Client: The target is a DNA-binding protein from Comamonas, and the binder is a 94-residue minibinder.
Target sequence: MNLENAWYGNRQIIQSETPAANATILVGDALLDNICQRLEKELPAVAYMDQDALALLIGVAPKTLANRRAMYPERYPAPIYFGGNKKPLFPRSDILNWLAREEYQAKSIHWHRCV
Starting binder, our first reference: SKEEEEERKRLEKAVEEFVDELMEDLREAIEEDPSSDDKVPVLIQVEGNMALLEGLRGKPFRVTLSGAIPRSKLDETLEEWKKWFVEEILRKAQ

Predicted structure:
Amino acid sequence: MNLENAWYGNRQIIQSETPAANATILVGDALLDNICQRLEKELPAVAYMDQDALALLIGVAPKTLANRRAMYPERYPAPIYFGGNKKPLFPRSDILNWLAREEYQAKSIHWHRCV
Amino acid sequence: SKEEEEERKRLEKAVEEFVDELMEDLREAIEEDPSSDDKVPVLIQVEGNMALLEGLRGKPFRVTLSGAIPRSKLDETLEEWKKWFVEEILRKAQ
Repeated sequence: MNLENAWYGNRQIIQSETPAANATILVGDALLDNICQRLEKELPAVAYMDQDALALLIGVAPKTLANRRAMYPERYPAPIYFGGNKKPLFPRSDILNWLAREEYQAKSIHWHRCV
Repeated sequence: SKEEEEERKRLEKAVEEFVDELMEDLREAIEEDPSSDDKVPVLIQVEGNMALLEGLRGKPFRVTLSGAIPRSKLDETLEEWKKWFVEEILRKAQ
């Protein structure tokens, strides 16, 4: 067992305590994991979403999503096509990971600076 | 009253000491983070009730702050976060 890794891993989730208060600190990967766990509970319990469902989930028109996917395919989850079907489907796990990373990047904004 | 002023000073000291320790824990967590990225995303949630300290009054409070902390400006950013946490906790804890 690598003792340095054990100590370091625990430091990403910090509990700071006094008799009257405690704090939880989430840094980097621990914050990403926290976002993933929340989204796992919030996303619909379906194996796949079609493009209309994905567009609804992120609050854009389906045509807008289709155009963005065509223009910047690397910025969106990759579609899967079953049995020669031309209708794109997106696995739930890929949507979850994609949303988690988007929210993680967006958390660069301090609360007071956003207002 | 004199008694009320002494209680306020003890509350302020307790909050400042807690936040000082919190900022040092955060600094250590950021310095130990394996990422090479300059900006480190962070979320901090503080919960408490100062009435649990002897001789103090207060109500339950919960304060959350999130943002990305630039490693290149770590000291400056932690000082800003410290000031914010002290003010916010004192505002909500009373």
Structures and outcomes here are all computed: each effect is a structure prediction model's judgement of the interface, and no experiment has confirmed any of them. Would you expect E to D at position 32 to loosen this binder's hold on the target?

Consultant: No, the predicted hold is essentially unchanged, so the starting design remains the reference. Position 32 is near the end of the binder's first helix. E32 lies against the target's Y8 and forms a salt bridge with the target's R11. D32 has only slight contact with W7 and R11. Aspartate keeps the negative charge but is one carbon shorter, which probably explains the weaker reach. The model seems not to depend on this salt bridge.

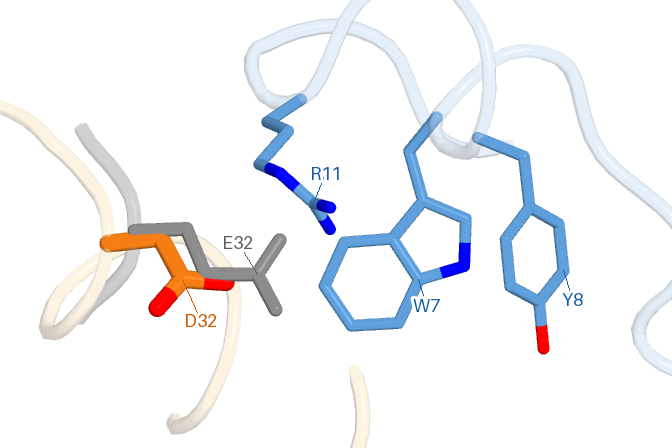
Close-up of E to D at position 32, with the old side chain in gray, the new one in orange and target residues W7, Y8 and R11 in blue. Only one of the repeated predictions is pictured each time, with dashes for its possible hydrogen bonds; some don't hold up in repeat predictions, and the text doesn't count them.

Client: For the F to H variant at position 18, indicate the direction of any change in binding to the target.

Consultant: Downward: binding is predicted to deteriorate, and the reference stays as it is. F18 sits in the first helix, with its ring against the target's A21. The model gives no reliable placement for the variant, so H18's own contacts can't be described. Histidine is still aromatic but smaller and more polar, so it is probably a poorer partner for a nonpolar surface like A21.

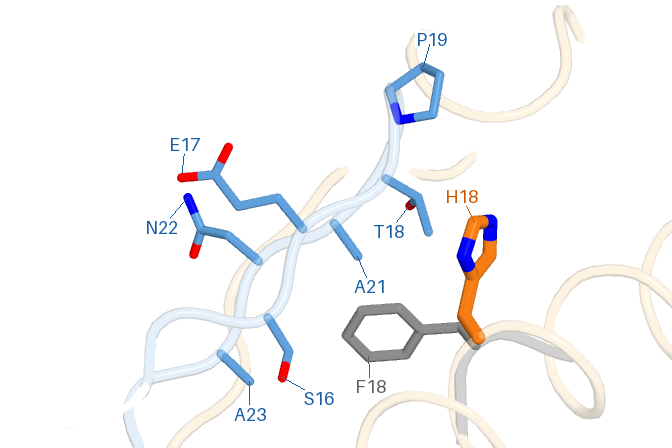
Close-up of F to H at position 18, laid onto the earlier design's pose, with target residues S16, E17, T18, P19, A21, N22 and A23.

Client: Now take two mutations together, F to K at position 18 and E to K at position 32. Would the binder bind better or worse after them?

Consultant: Worse, according to the prediction, so the reference is unchanged. The pair removes the phenylalanine that rests on the target's A21 and the glutamate that bridges to its R11. Again the predicted pose is too uncertain to read new contacts from. A likely reason is charge: lysine is a poor match for a nonpolar patch, and at position 32 it would bring a positive charge towards an arginine. The two mutations aren't separated here, though the H18 result shows that changing position 18 alone can be costly.

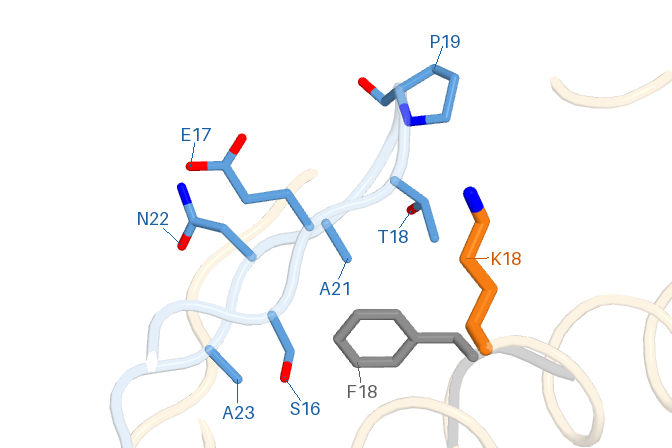
Close-up of F to K at position 18, laid onto the earlier design's pose, with target residues S16, E17, T18, P19, A21, N22 and A23.

Client: Give a verdict on L to V at position 65: tighter, looser, or same binding?

Consultant: Same, as far as the model can tell, and the reference stands. Position 65 is in the binder's second strand. L65 only grazes the target's H110 and W111, whereas V65 rests properly against W111. The whole pose shifts, however, and W84 in the binder's second helix loses its contact with the target's H112. Gains and losses may simply offset each other.

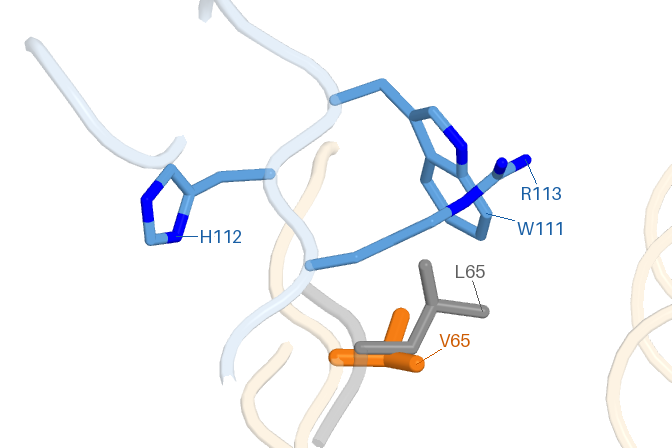
Close-up of L to V at position 65, with the old binder laid onto the new pose and target residues W111, H112 and R113.

Client: Would E to S at position 32 leave the binder binding the target any differently from the reference?

Consultant: No, essentially no differently, by prediction, and the reference is kept. Serine has no charge, so the salt bridge to the target's R11 is gone, and S32 makes no lasting contact of its own. Elsewhere in the first helix, F18 and E21 now lie against R11, and F18 also touches the target's Q12. Those contacts may compensate. Together with the D32 result, this suggests that position 32 is tolerant.

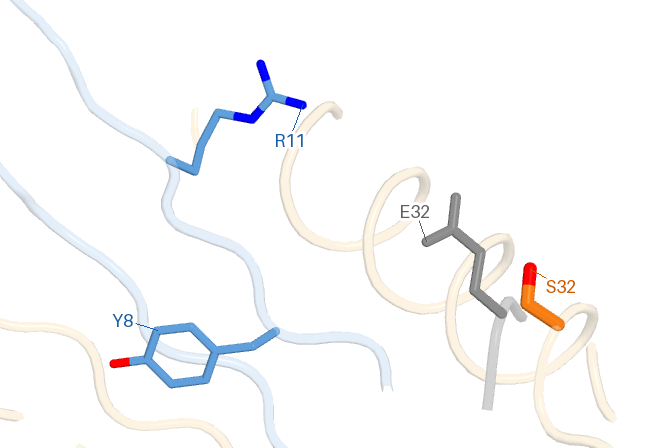
Close-up of E to S at position 32, with target residues Y8 and R11.

Client: For my report I need a short answer, if you would be so kind: what is the expected effect of W to Y at position 81 on binding?

Consultant: It is expected to have no real effect, so the reference doesn't move. Position 81 is in the second helix, where W81 has no lasting contact with the target. Y81 does settle against the target's W111, one aromatic ring near another, and the binder's D25 gains a salt bridge with R11. But W84 loses H112. The new contacts look favorable, yet the model awards them nothing overall.

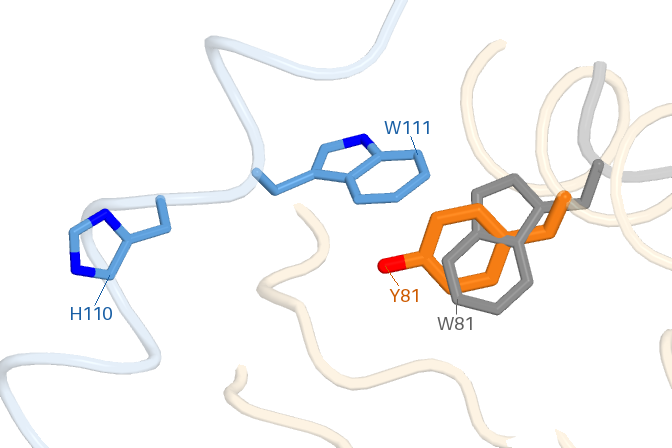
Close-up of W to Y at position 81, with target residues H110 and W111.

Client: Would you expect L to A at position 26 to loosen this binder's hold on the target?

Consultant: No, it is predicted to tighten it, and this design becomes the new reference. Position 26 is in the first helix, facing the target's I25. Alanine is much smaller than leucine but still nonpolar, and A26 keeps touching I25. F18 now reaches R11 and Q12, and E21 lies against R11, while W84 loses H112. The smaller side chain may let the helix sit better. The new R11 and Q12 contacts can't be the whole story, since S32 brought the same ones without any gain.

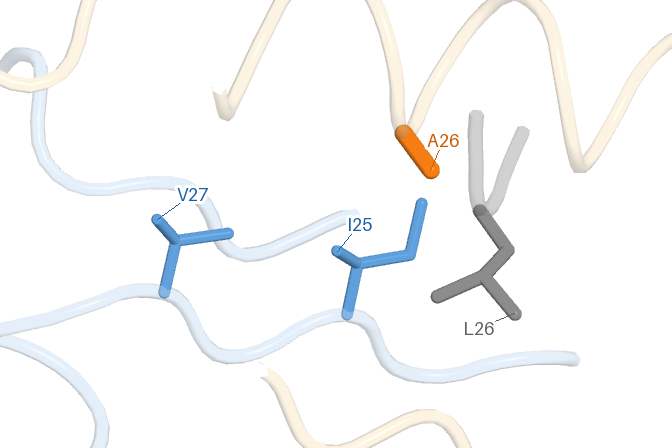
Close-up of L to A at position 26, with target residues I25 and V27.

Client: On that new reference, consider P to A at position 41 with I to V at position 44. Indicate the direction of any change in binding to the target.

Consultant: No directional change is predicted, and the A26 design remains the reference. Both positions are in the binder's first strand. A41 keeps the backbone hydrogen bond with the target's G28 and the contacts with Y104 and S108, and V44 still covers I25. Both replacements are small and nonpolar, which probably explains why so little changes. F18 does lose its contacts with R11 and Q12, while the second strand gains some with W111 and R113.

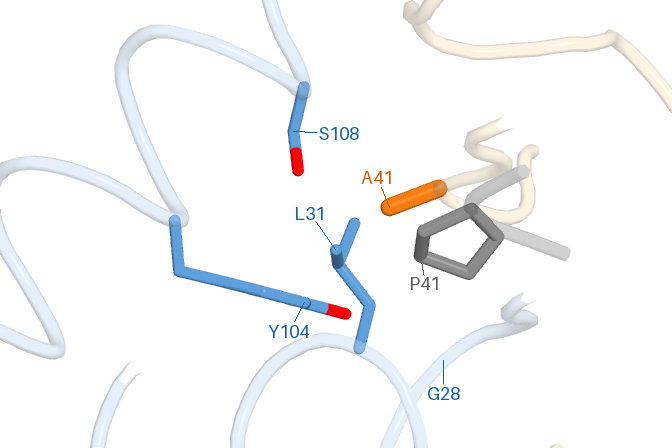
Close-up of P to A at position 41, with target residues G28, L31, Y104 and S108.

Client: Would the binder bind better or worse after V to K at position 40 and E to K at position 80?

Consultant: Worse, the model predicts, so the reference is retained. V40, at the start of the first strand, lightly touches the target's V27 and G28; E80, in the second helix, lightly touches W111. Neither lysine holds a steady contact. The pose also shifts, and E21 loses its salt bridge with R11 while F18 loses A21. Two added positive charges may suit this surface badly, but the pair doesn't show which one does the harm.

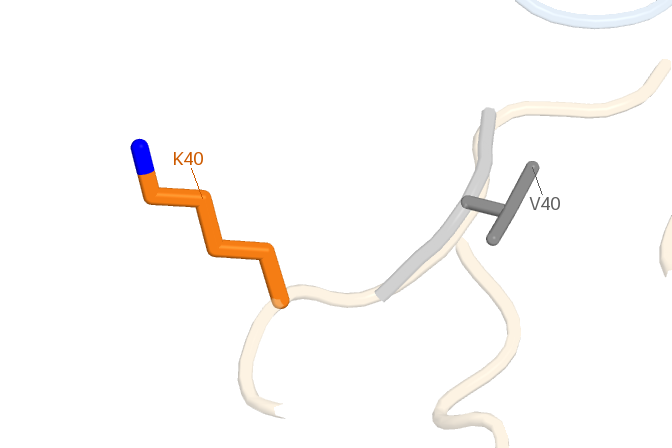
Close-up of V to K at position 40, laid onto the new pose, with no target residue close enough to be drawn.

Client: Give a verdict on G to S at position 67: tighter, looser, or same binding?

Consultant: Looser, by prediction, and the reference stays put. Position 67 is in the second strand, where G67 pairs with the target's K107 through a backbone hydrogen bond. S67 loses that bond and lies against W111 instead. In the first helix, F18 lets go of Q12 and L22 of A23. The likely cost is the lost strand pairing, which a contact with W111 doesn't appear to repay.

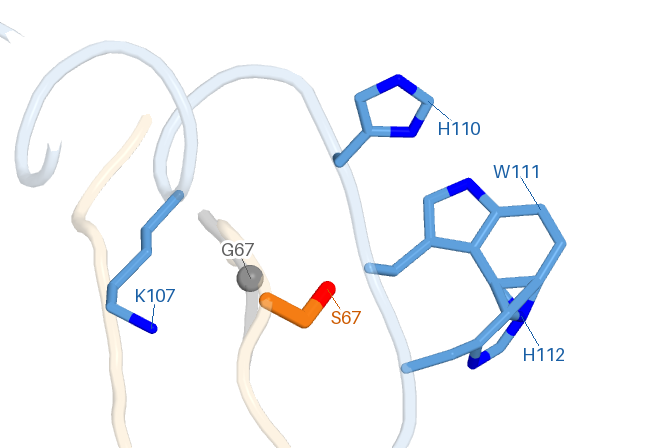
Close-up of G to S at position 67, with target residues K107, H110, W111 and H112.

Client: Would P to T at position 41 combined with G to S at position 67 leave the binder binding the target any differently from the reference?

Consultant: Yes, far more strongly, according to the prediction, and this pair is carried forward as the new reference. T41 keeps everything P41 had, namely the backbone bond with G28 and the contacts with Y104 and S108, and adds a hydrogen bond to S108. This time S67 retains its backbone bond with K107. Further along the second strand, R62 and T64 gain backbone bonds with V115 and R113. Threonine's hydroxyl, which proline lacks, probably helps. Serine at 67 looked harmful alone, so the benefit belongs to the pair; threonine at 41 hasn't been tried by itself.

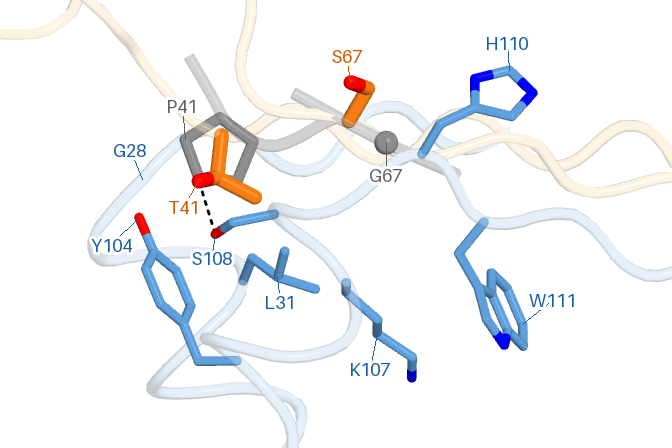
Close-up of P to T at position 41 and G to S at position 67, with target residues G28, L31, Y104, K107, S108, H110 and W111.

Client: For my report, another short answer, please: what is the expected effect of L to Y at position 43 on binding?

Consultant: It is expected to have no effect, so the reference is unchanged. L43 is in the middle of the first strand, bonded through its backbone to the target's L26 and resting on L31 and K107. Y43 keeps all of that and also touches L26's side chain. Tyrosine's broad ring can cover the same nonpolar surface, which may be why the swap is tolerated.

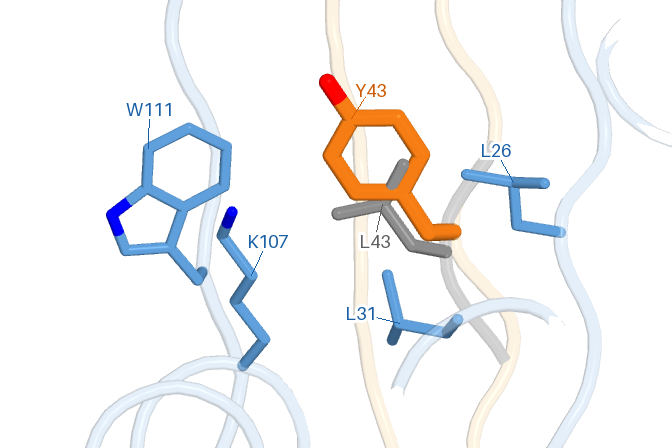
Close-up of L to Y at position 43, with target residues L26, L31, K107 and W111.

Client: Would you expect V to A at position 46 to loosen this binder's hold on the target?

Consultant: No, the predicted hold is about the same, and the reference stays. V46, also in the first strand, only brushes the target's A21, N22 and A23, and A46 still brushes the last two. With so little contact at stake, trimming the side chain probably costs little. F18 picks up N22, and T41 picks up L31 and K107, without a visible benefit.

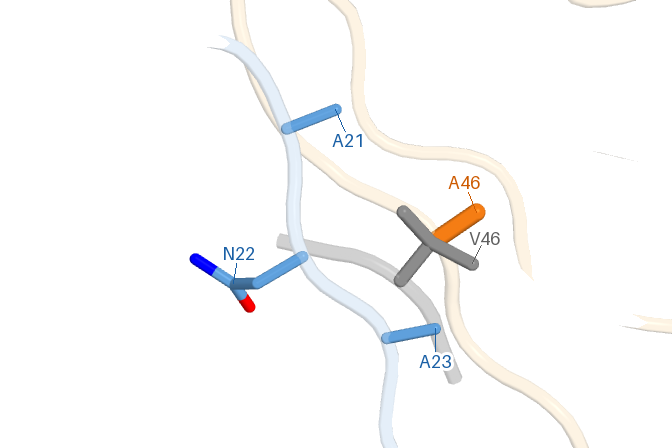
Close-up of V to A at position 46, with target residues A21, N22 and A23.

Client: For the G to W variant at position 48, indicate the direction of any change in binding to the target.

Consultant: There is no directional change in the prediction, and the reference is kept. G48, towards the end of the first strand, lightly touches the target's A20 and A21. W48 rests firmly on A21, yet the added contact earns nothing. Alanine is small, so it may offer a large ring little to hold.

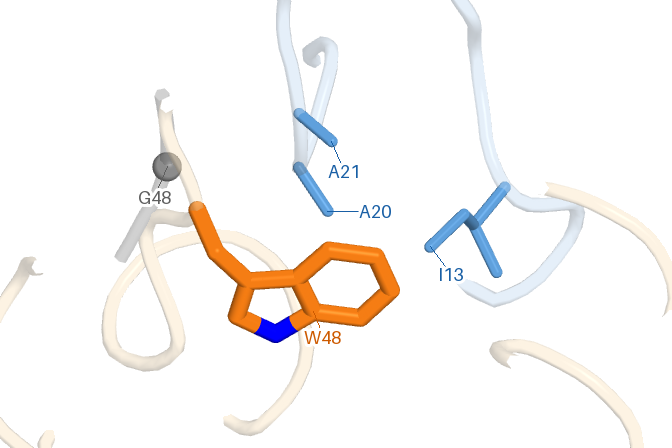
Close-up of G to W at position 48, with target residues I13, A20 and A21.

Client: Would the binder bind better or worse after R to K at position 10?

Consultant: Neither; it should be similar, by prediction, and the reference doesn't change. Position 10 is early in the first helix and has no steady contact with the target before or after. The mutation also keeps the positive charge, so there is little reason to expect a difference.

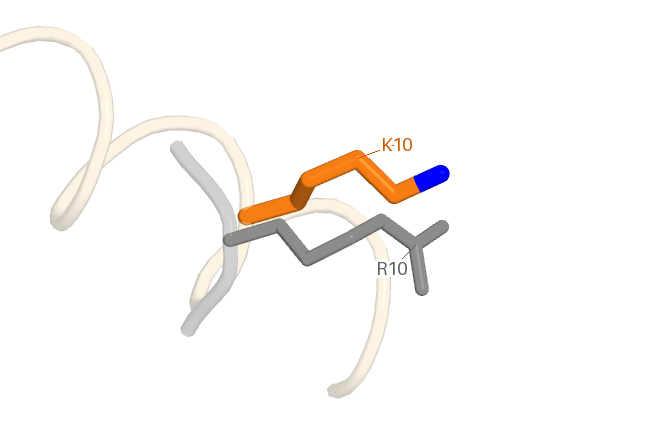
Close-up of R to K at position 10, with no target residue close enough to be drawn.

Client: Give a verdict on L to F at position 53: tighter, looser, or same binding?

Consultant: Same, the model suggests, so the reference stands. Position 53 is in the loop after the first strand. L53 just touches the target's I14, and F53 has no lasting contact. Losing so slight a touch probably matters little.

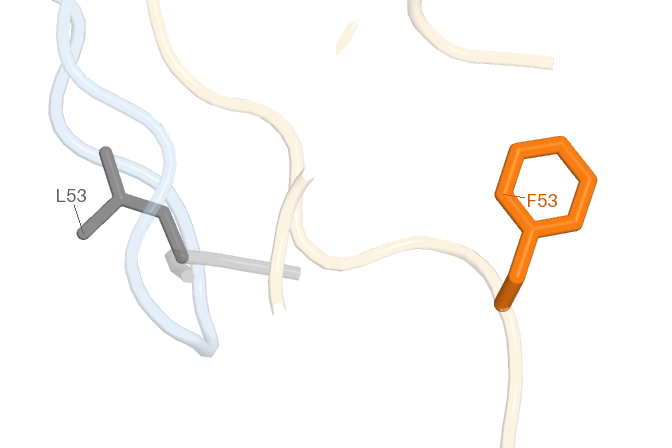
Close-up of L to F at position 53, with the old binder laid onto the new pose and no target residue close enough to be drawn.

Client: Would L to E at position 56 leave the binder binding the target any differently from the reference?

Consultant: Yes, more strongly, by prediction, and E56 joins the reference. Position 56 is in the same loop, and neither L56 nor E56 has a steady contact with the target. The contacts therefore don't explain the gain. One possibility is that a charged side chain is more at ease than leucine in a loop exposed to water.

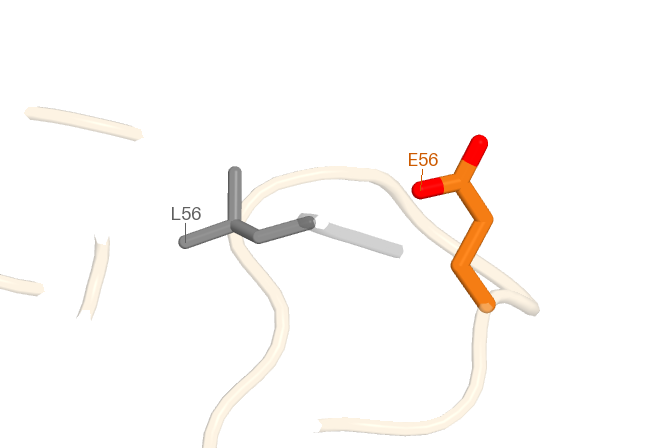
Close-up of L to E at position 56, with the old binder laid onto the new pose and no target residue close enough to be drawn.

Client: Once more for the report: what is the expected effect on binding of E to K at position 54 together with K to E at position 92?

Consultant: The pair is expected to diminish binding, so the reference remains the E56 design. Position 54, in the loop, has no steady contact either way. K92, near the end of the second helix, lies along the target's C114 and V115, and E92 barely reaches them. The shorter side chain with its reversed charge is the likelier culprit, but the two mutations weren't separated.

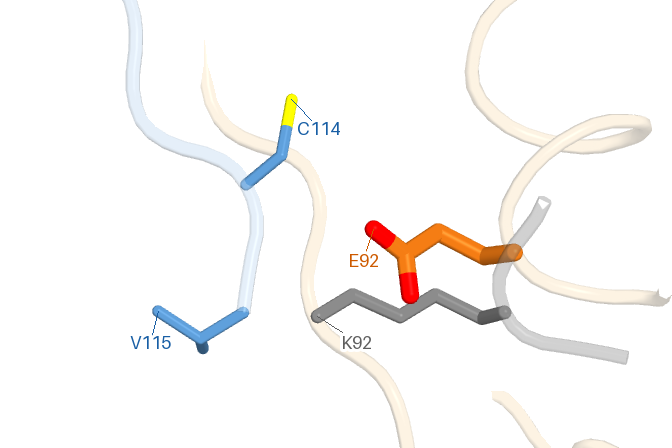
Close-up of K to E at position 92, with target residues C114 and V115.

Client: Would you expect I to N at position 44 to loosen this binder's hold on the target?

Consultant: Yes, it is predicted to loosen it by a wide margin, and the reference is retained. I44, in the first strand, covers the target's I25. N44 has only slight contact with T24 and I25. Asparagine's polar amide is probably a poor match for isoleucine, whereas valine at 44, tried alongside A41, kept the contact and cost nothing noticeable.

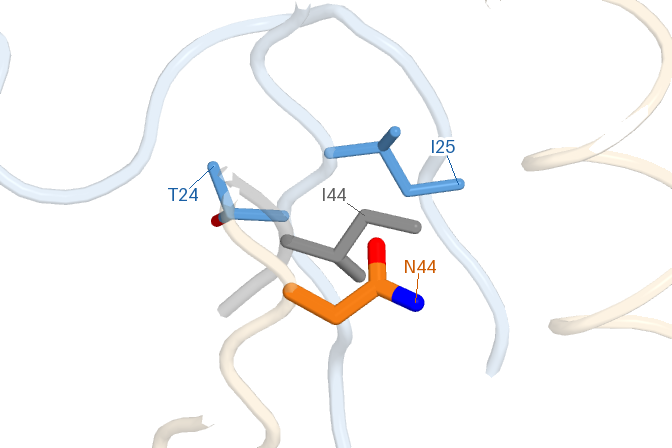
Close-up of I to N at position 44, with target residues T24 and I25.

Client: Which design is the overall best, then?

Consultant: The last reference, carrying L to A at 26, P to T at 41, L to E at 56 and G to S at 67. It is predicted to bind far better than the starting design, with a confidently modelled interface.
Final binder: SKEEEEERKRLEKAVEEFVDELMEDAREAIEEDPSSDDKVTVLIQVEGNMALLEGERGKPFRVTLSSAIPRSKLDETLEEWKKWFVEEILRKAQ

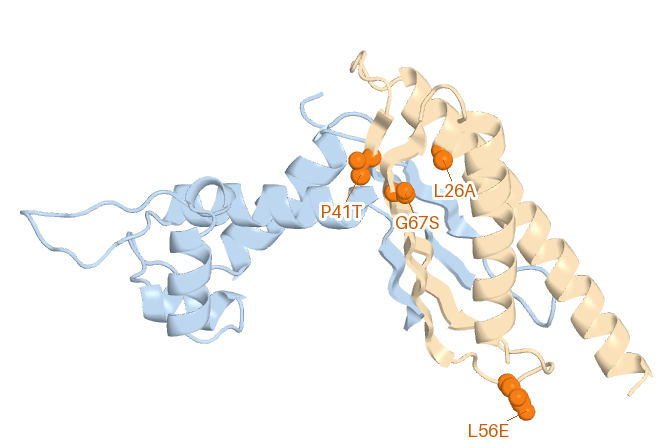
The whole final complex, with the target in pale blue, the binder in pale orange and the side chains that differ from the start as orange spheres.

Client: What does this target want from a binder?

Consultant: The predictions favor a first strand that pairs its backbone with the target from A20 to G28, with nonpolar side chains at 42 and 44 over V27 and I25. Isoleucine or valine suits 44; asparagine doesn't. Position 43 accepts leucine or tyrosine. Threonine at 41 looks valuable beside S108, though it is proven only in company with serine at 67, and the second strand should keep its backbone pairing from K107 to V115.

On the first helix, keep phenylalanine at 18 and a small nonpolar residue at 26. An acid at 21 suits the target's R11, while position 32 is forgiving. On the second helix, lysine at 92 appears to suit C114 and V115.

Avoid polar or charged replacements at 18 and 44, and be wary of lysine at 40 or 80, where only the pair was tested. Don't count on extra contact alone: tryptophan at 48 and tyrosine at 81 both added some without any predicted gain.